Fitting a helical minibinder to a single-strand DNA-binding protein

A protein surface that mixes hydrocarbon, hydroxyl groups and charges poses an awkward problem, because a partner must displace water from it while compensating any polar group that it buries. The site considered here, on the single-strand DNA-binding protein from Actinomycetes, was of this kind, comprising a short helix with neighbouring strands and loops. All structures and effects on binding described here came from computational prediction, and none was measured in the laboratory.

The target sequence was: MVVRARNQAAGMSRTATDPDPAPTSSSRNDVALRGVLAVPPELRELASGDTLLVLKLTVRRQPPTSRPARPREPRQDTLTCITYAKALITRSATWQPGDVLDVEGALRRRVWRSPTGAAVAHEVECHRVRKVRVPGARGVVGDAGPA

The starting minibinder, of 71 residues, was: DYYARNVMPVLVYLMRQGDHQDAYGLVGEVSRKYGSLEAARRRILGLEMSEENRRILERLFVLYRAWKAAQ

Co-folded model of the target and the binder:
Amino acid sequence: MVVRARNQAAGMSRTATDPDPAPTSSSRNDVALRGVLAVPPELRELASGDTLLVLKLTVRRQPPTSRPARPREPRQDTLTCITYAKALITRSATWQPGDVLDVEGALRRRVWRSPTGAAVAHEVECHRVRKVRVPGARGVVGDAGPA
Amino acid sequence: DYYARNVMPVLVYLMRQGDHQDAYGLVGEVSRKYGSLEAARRRILGLEMSEENRRILERLFVLYRAWKAAQ
């Protein structure tokens, strides 16, 4: 009811005590993505004092299989992936725009106050991120640029 | 140069967490990327940053040099 707003950083409380053995049957929230890092990784300091890694991942859509494509249907989505995990924050230093990343995580709903009222976003909280080697796709063309 | 810009805040983060060994590991990677510790230091400290972050990173490079010499 009124007090359902206790969803403060649902991910934070779980890491503070014990490993959570995942239930095997009643709930499922698994997200797997592969996409292109759209902008440099961003570290963001929250009011709580926590540091959050933010990744913007551009993922191509597959054409629909059970309906016709609409005339102005988007071909891709740029999705927000987040994590508090130190290991991922540290490794993110080696990721740059254009890298292909595999992400595994969970869909999270985040609510906050904005100048126009309550705002909401859905973000993927990652527990695994890996850079994918794509032969001949990156590092060959001038995207490496002079330092 | 995205690498140096990405690495700088991560180094500050690791130092603030007290994770000096992880910070040293990353300095080593940056040094290999740019060819030497001195080149890495120049690239990182050449970025715009607060005075507090500059002090943290200058301390990191001093600590790394001492740590490396003791290996």

The binder met the target mainly through its first helix, with further contacts from the following loop and second helix. Each candidate carried one mutation and was compared with the template, meaning the best design up to that point.

The first candidate changed Y to V at position 13 and was predicted to weaken binding greatly. The tyrosine, in the first helix, had rested against target T51, K86 and I89, whereas the valine variant could not be placed with confidence. A short, branched side chain probably could not span the target's strand and helix as the ring had.

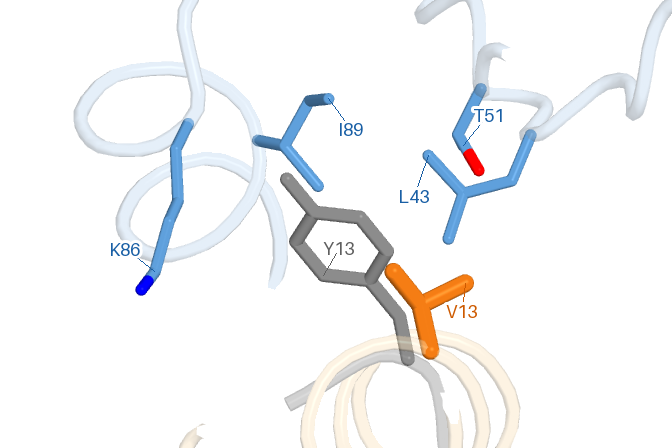
Y to V at position 13, with the old side chain in gray, the new one in orange, and target L43, T51, K86 and I89 in blue. These views use one predicted model apiece and draw its polar contacts as dashes; the text follows the consensus of the predictions, so the two can differ.

Mutation of V to L at position 10 sharply reduced predicted binding. This valine in the first helix had sat against target T90 and A93, and no reliable arrangement emerged with leucine. As both residues are hydrophobic, the likely difficulty was size or shape.

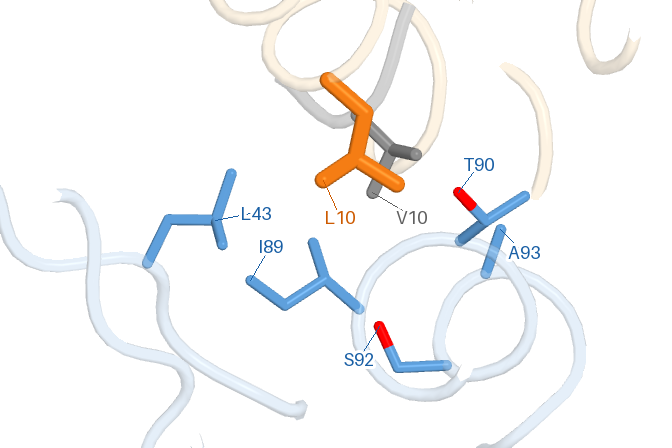
V to L at position 10, with target L43, I89, T90, S92 and A93.

For Y to D at position 2, the predicted effect was strongly negative. Near the start of the first helix, the ring had lain against target P40 and P97; with aspartate, the binder's placement became uncertain. Aromatic rings pair well with proline, a role that a small, hydrated carboxylate would fill poorly.

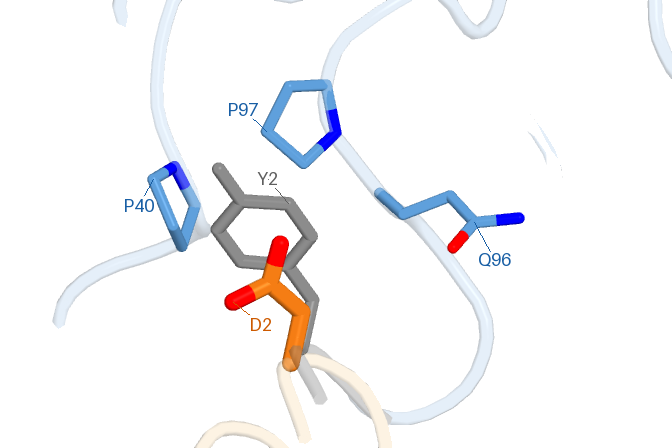
Y to D at position 2, superimposed on the earlier pose, with target P40, Q96 and P97.

Changing L to T at position 14 was expected to hurt binding. Leucine had reached from the first helix to target K86, while threonine met target T90 instead, and binder D19 also ceased to lie against K86. The smaller, more polar residue may have left the lysine's hydrocarbon stem less well covered.

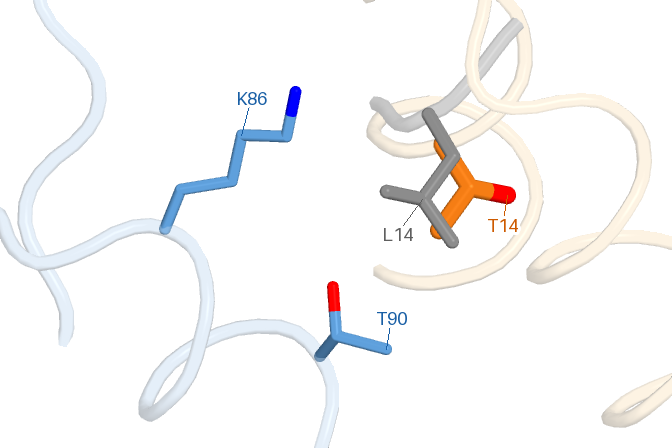
L to T at position 14, beside target K86 and T90.

The mutation of Y to R at position 3 was predicted to strengthen binding. Tyrosine at this first-helix position had only grazed target A93, but arginine lay against target Q96 and hydrogen-bonded to it, plausibly helped by its length and polar tip. Binder Y2 also moved from target P40 and P97 to A93 and T94, so the benefit may have included a local rearrangement. This candidate became the template.

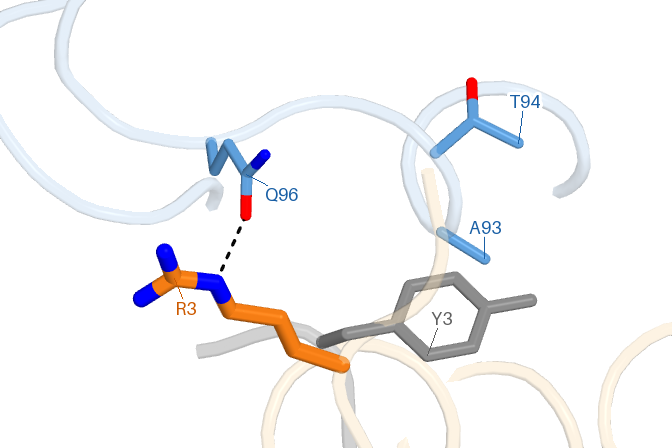
Y to R at position 3, with target A93, T94 and Q96.

Predicted binding was greatly reduced by L to D at position 14. In the new template the leucine only brushed target T90, yet aspartate left the complex without a dependable structure. That slight contact did not explain the loss, although a charge in a partly sheltered position, or a less stable helix, might have.

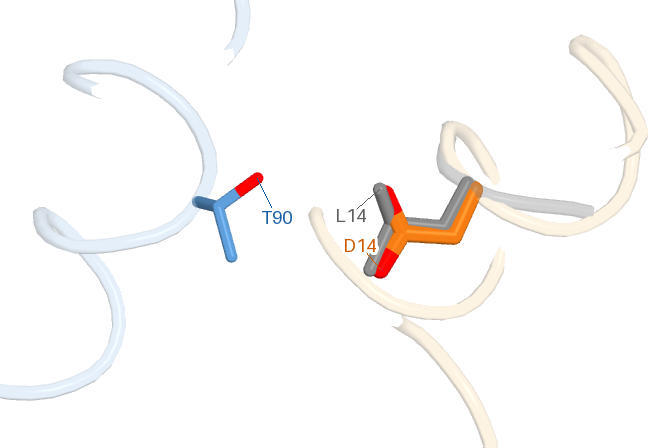
L to D at position 14, superimposed on the earlier pose, with target T90.

In the second helix, L to W at position 26 was predicted to diminish binding severely. Tryptophan kept the leucine's contact with target A93 and added T94, but binder Y2 lost its own contact with A93. The bulky indole may have crowded this part of the interface, despite touching more of it.

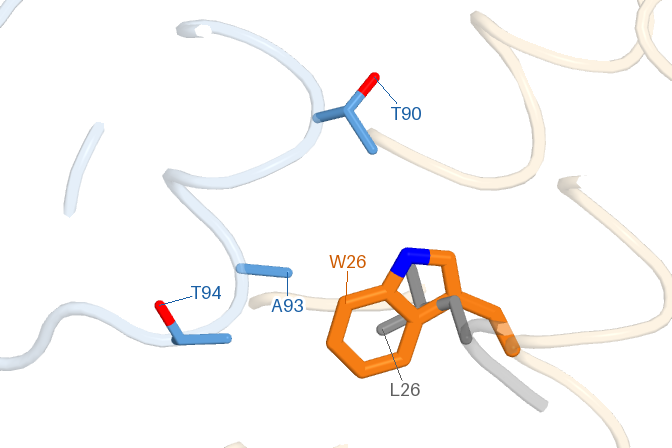
L to W at position 26, with target T90, A93 and T94.

The candidate carrying R to E at position 16 was expected to hurt binding badly. Arginine, late in the first helix, had made only glancing contact with target E45, and the glutamate variant had no trustworthy placement. Since charges act at a distance, replacing attraction with repulsion was a plausible cause.

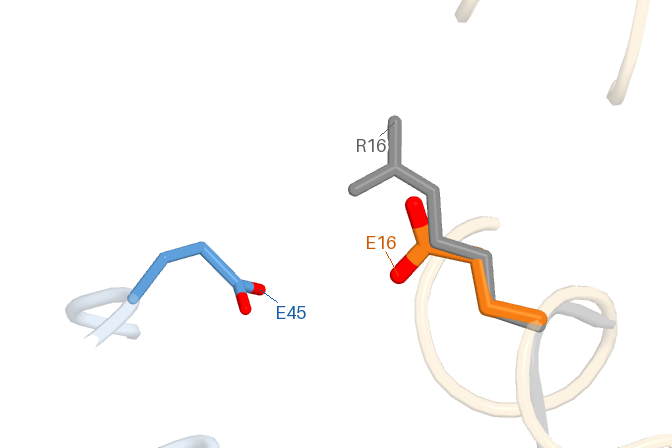
R to E at position 16, superimposed on the earlier pose, with target E45.

The predicted effect of R to F at position 3 was negative. Phenylalanine settled against target T94 in place of the arginine's hydrogen bond and packing with Q96, and binder Y2 returned from target A93 and T94 to P40 and P97. This resembled the starting arrangement, suggesting that an aromatic ring served this polar edge less well than arginine.

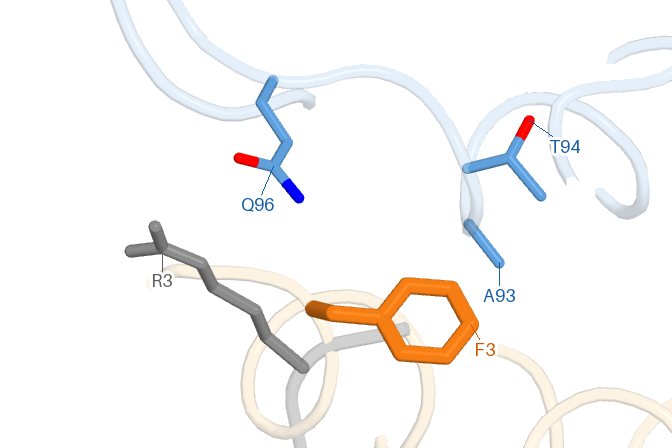
R to F at position 3, with target A93, T94 and Q96.

In the loop, D to R at position 19 was predicted to weaken binding. Aspartate had formed a salt bridge with target K86; arginine still touched that lysine and gained a hydrogen bond to target T90, but brought like charges together. Binder Y13 exchanged target K86 for L43, and binder Y2 lost target A93. The new hydrogen bond apparently did not repay these losses.

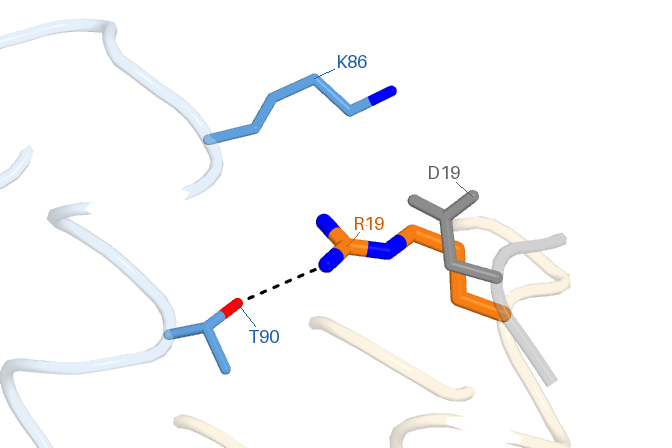
D to R at position 19, beside target K86 and T90.

With V to M at position 10, predicted binding was much reduced. The valine's fit against target T90 and A93 gave way to an uncertain complex. Flexible methionine thus shared the fate of leucine, supporting the inference that this position had little room for a longer side chain.

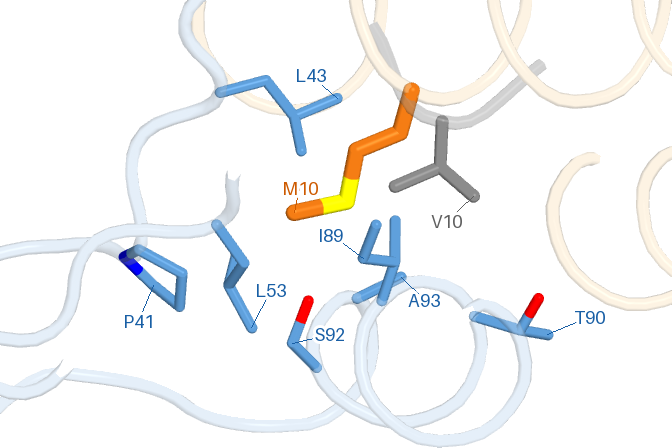
V to M at position 10, among target residues including L43, I89, T90 and A93.

Exchanging R to H at position 3 was predicted to diminish binding greatly. The arginine had hydrogen-bonded to target Q96, whereas histidine yielded no convincing bound arrangement. Histidine is shorter and mostly uncharged, but the contacts did not explain why it fared worse than phenylalanine.

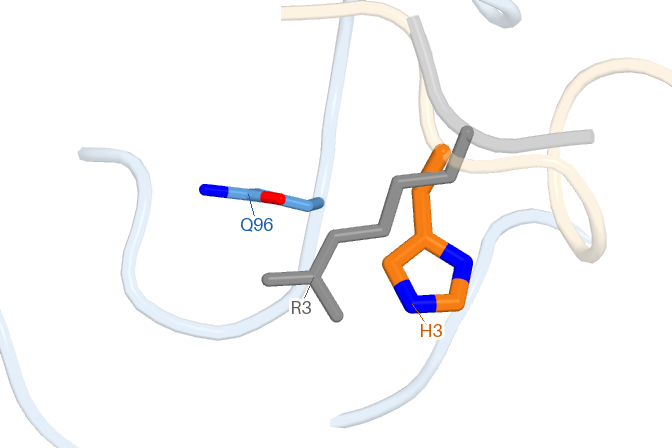
R to H at position 3, beside target Q96.

The mutation of Y to D at position 2, now made in the template containing R3, was expected to hurt binding. Tyrosine had covered target A93 and T94, and aspartate found no lasting contact. The penalty was milder than before, but in both settings the loss of a nonpolar packing surface was a likely cause.

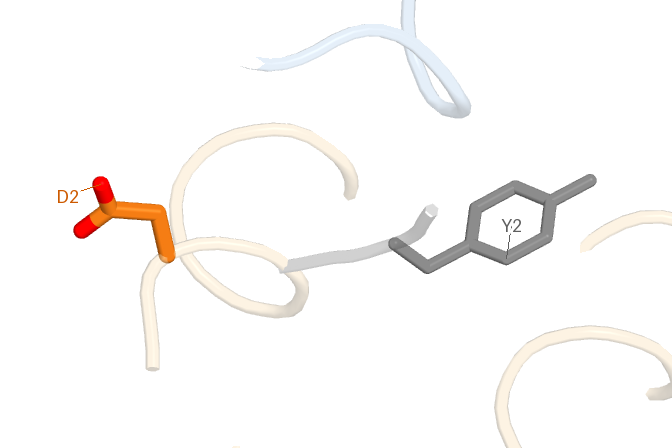
Y to D at position 2, with the old binder superimposed on the new pose and no target residue near enough to draw.

Predicted binding was essentially unchanged by Y to L at position 2. Leucine preserved the contacts with target A93 and T94, although binder L26 no longer reached A93. Hydrophobic bulk therefore seemed sufficient here, without a ring or hydroxyl group. The template kept its tyrosine.

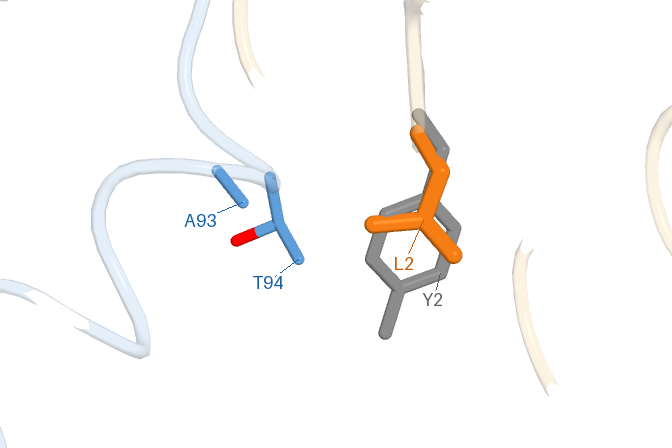
Y to L at position 2, with target A93 and T94.

For L to F at position 14, the predicted effect was negative. Where leucine had skimmed target T90, phenylalanine pressed against both K86 and T90. However, binder V10 lost T90 and binder Y13 lost K86, so the ring appeared to gain its contacts at the expense of its neighbours.

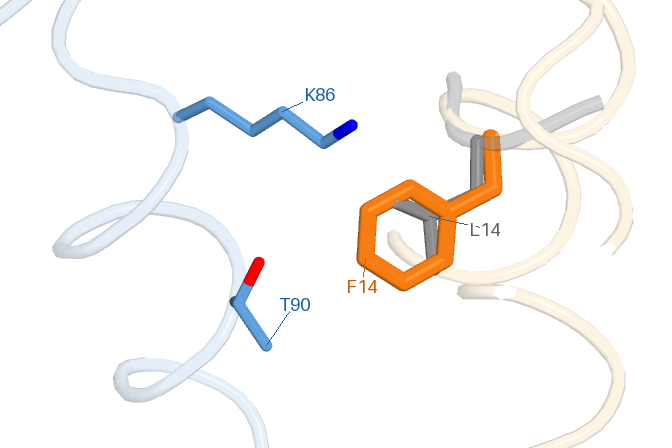
L to F at position 14, beside target K86 and T90.

Changing Y to L at position 13 was predicted to weaken binding markedly. Leucine retained target T51 but not K86 or I89. Elsewhere, binder V7 gained contact with target A93 and binder Q17 hydrogen-bonded to K86, while binder Y2 and V10 lost A93 and T90, respectively. Together with the valine result, this suggested that position 13 needed the reach and breadth of the ring.

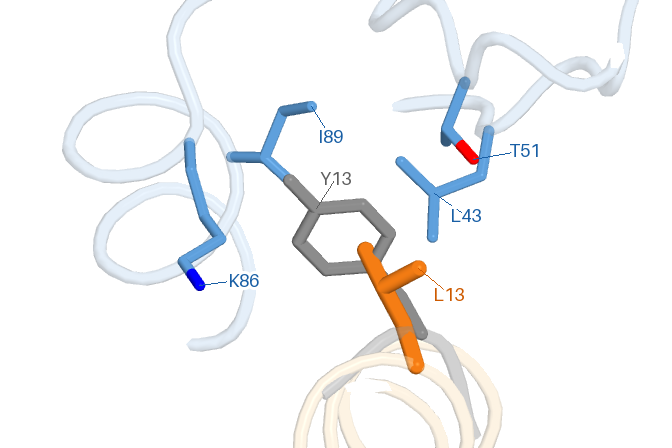
Y to L at position 13, with target L43, T51, K86 and I89.

In the second helix, D to T at position 22 was predicted to boost binding. Aspartate had formed a salt bridge with target K86, whereas threonine made only light contact with target T90, so the contacts alone did not account for the gain. Binder D19 already paired with K86, and a second carboxylate may have cost more to dehydrate than it returned. The template now carried both R3 and T22.

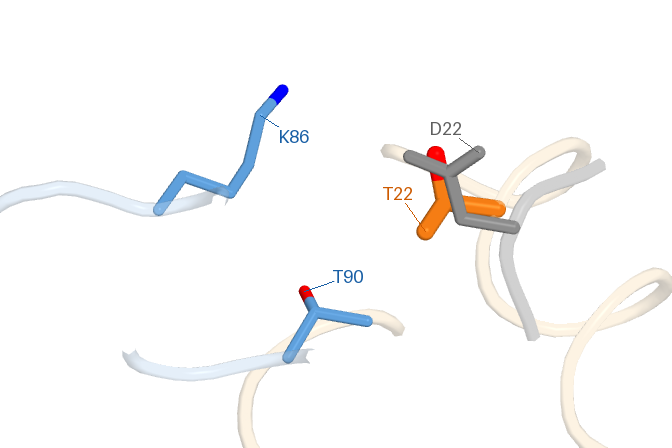
D to T at position 22, with target K86 and T90.

Mutation of D to Y at position 19 reduced predicted binding. Tyrosine lay against target K86 but could not keep the salt bridge. Binder T22 gained a hydrogen bond to K86 and packing against K86 and target T90, which evidently did not compensate. As with arginine, the result pointed to the value of a negative charge in this loop.

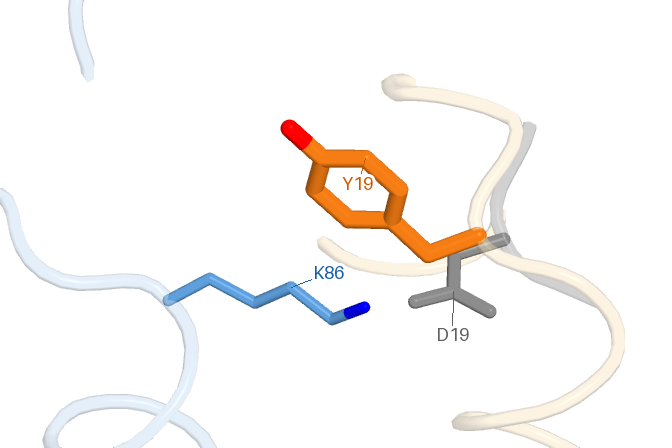
D to Y at position 19, beside target K86.

The candidate carrying V to S at position 7 was expected to help binding. Both residues, in the first helix, only grazed target A93, and the differences lay nearby. Binder Y2 gained target Q96, binder N6 formed a hydrogen bond to the backbone of A93, and binder V10 exchanged A93 for target I89. The smaller side chain may have let the helix seat itself more favorably, and the mutation was retained.

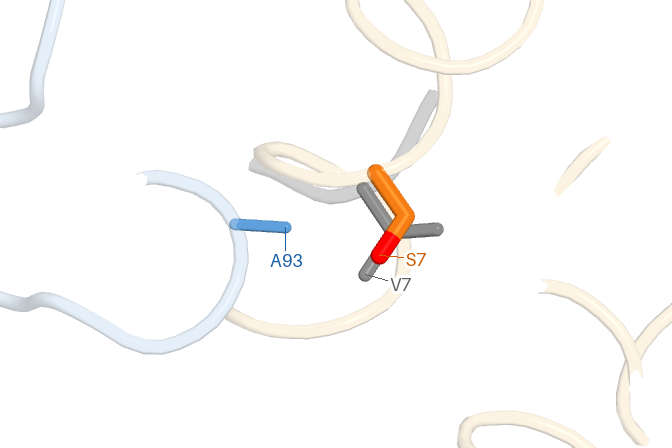
V to S at position 7, beside target A93.

This last candidate was the best design overall, combining Y to R at position 3, V to S at position 7 and D to T at position 22. Its predicted binding was greatly improved over the start, and its interface was modelled with confidence.

Its sequence was: DYRARNSMPVLVYLMRQGDHQTAYGLVGEVSRKYGSLEAARRRILGLEMSEENRRILERLFVLYRAWKAAQ

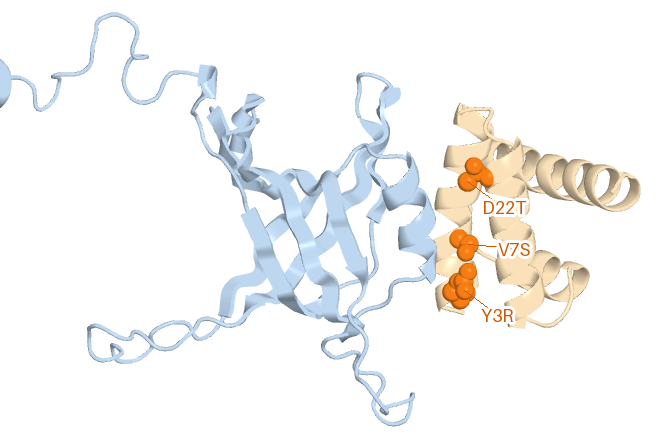
The whole final complex, with the target in pale blue, the binder in pale orange, and side chains that differ from the start as orange spheres.

Taken together, the predictions favored a binder that fitted closely along the target's short helix. At the centre, they called for a compact valine at binder position 10, against target I89 and T90, and a tyrosine at position 13, spanning target T51, K86 and I89. Binder P9 met target L43, while leucines at positions 14 and 26 covered target K86 and A93 and were preferred to the larger aromatic residues tried. Position 2 accepted tyrosine or leucine, with the final tyrosine lying against target T94, W95 and Q96.

Among polar residues, the predictions favored aspartate at binder position 19, paired with target K86, a neutral threonine at position 22 against target T90, and a small serine at position 7. Binder N6 hydrogen-bonded to the backbone of target A93 and W95, although, like P9, it was never varied. Arginine was the best residue tried at position 3, but in the final complex it rested on target T94, so its earlier hydrogen bond to Q96 may not have been its only merit. The predictions disfavored acidic residues at positions 2, 14 and 16, threonine at position 14, longer side chains at position 10, aliphatic replacements at position 13, and added bulk that won contacts by displacing those of its neighbours.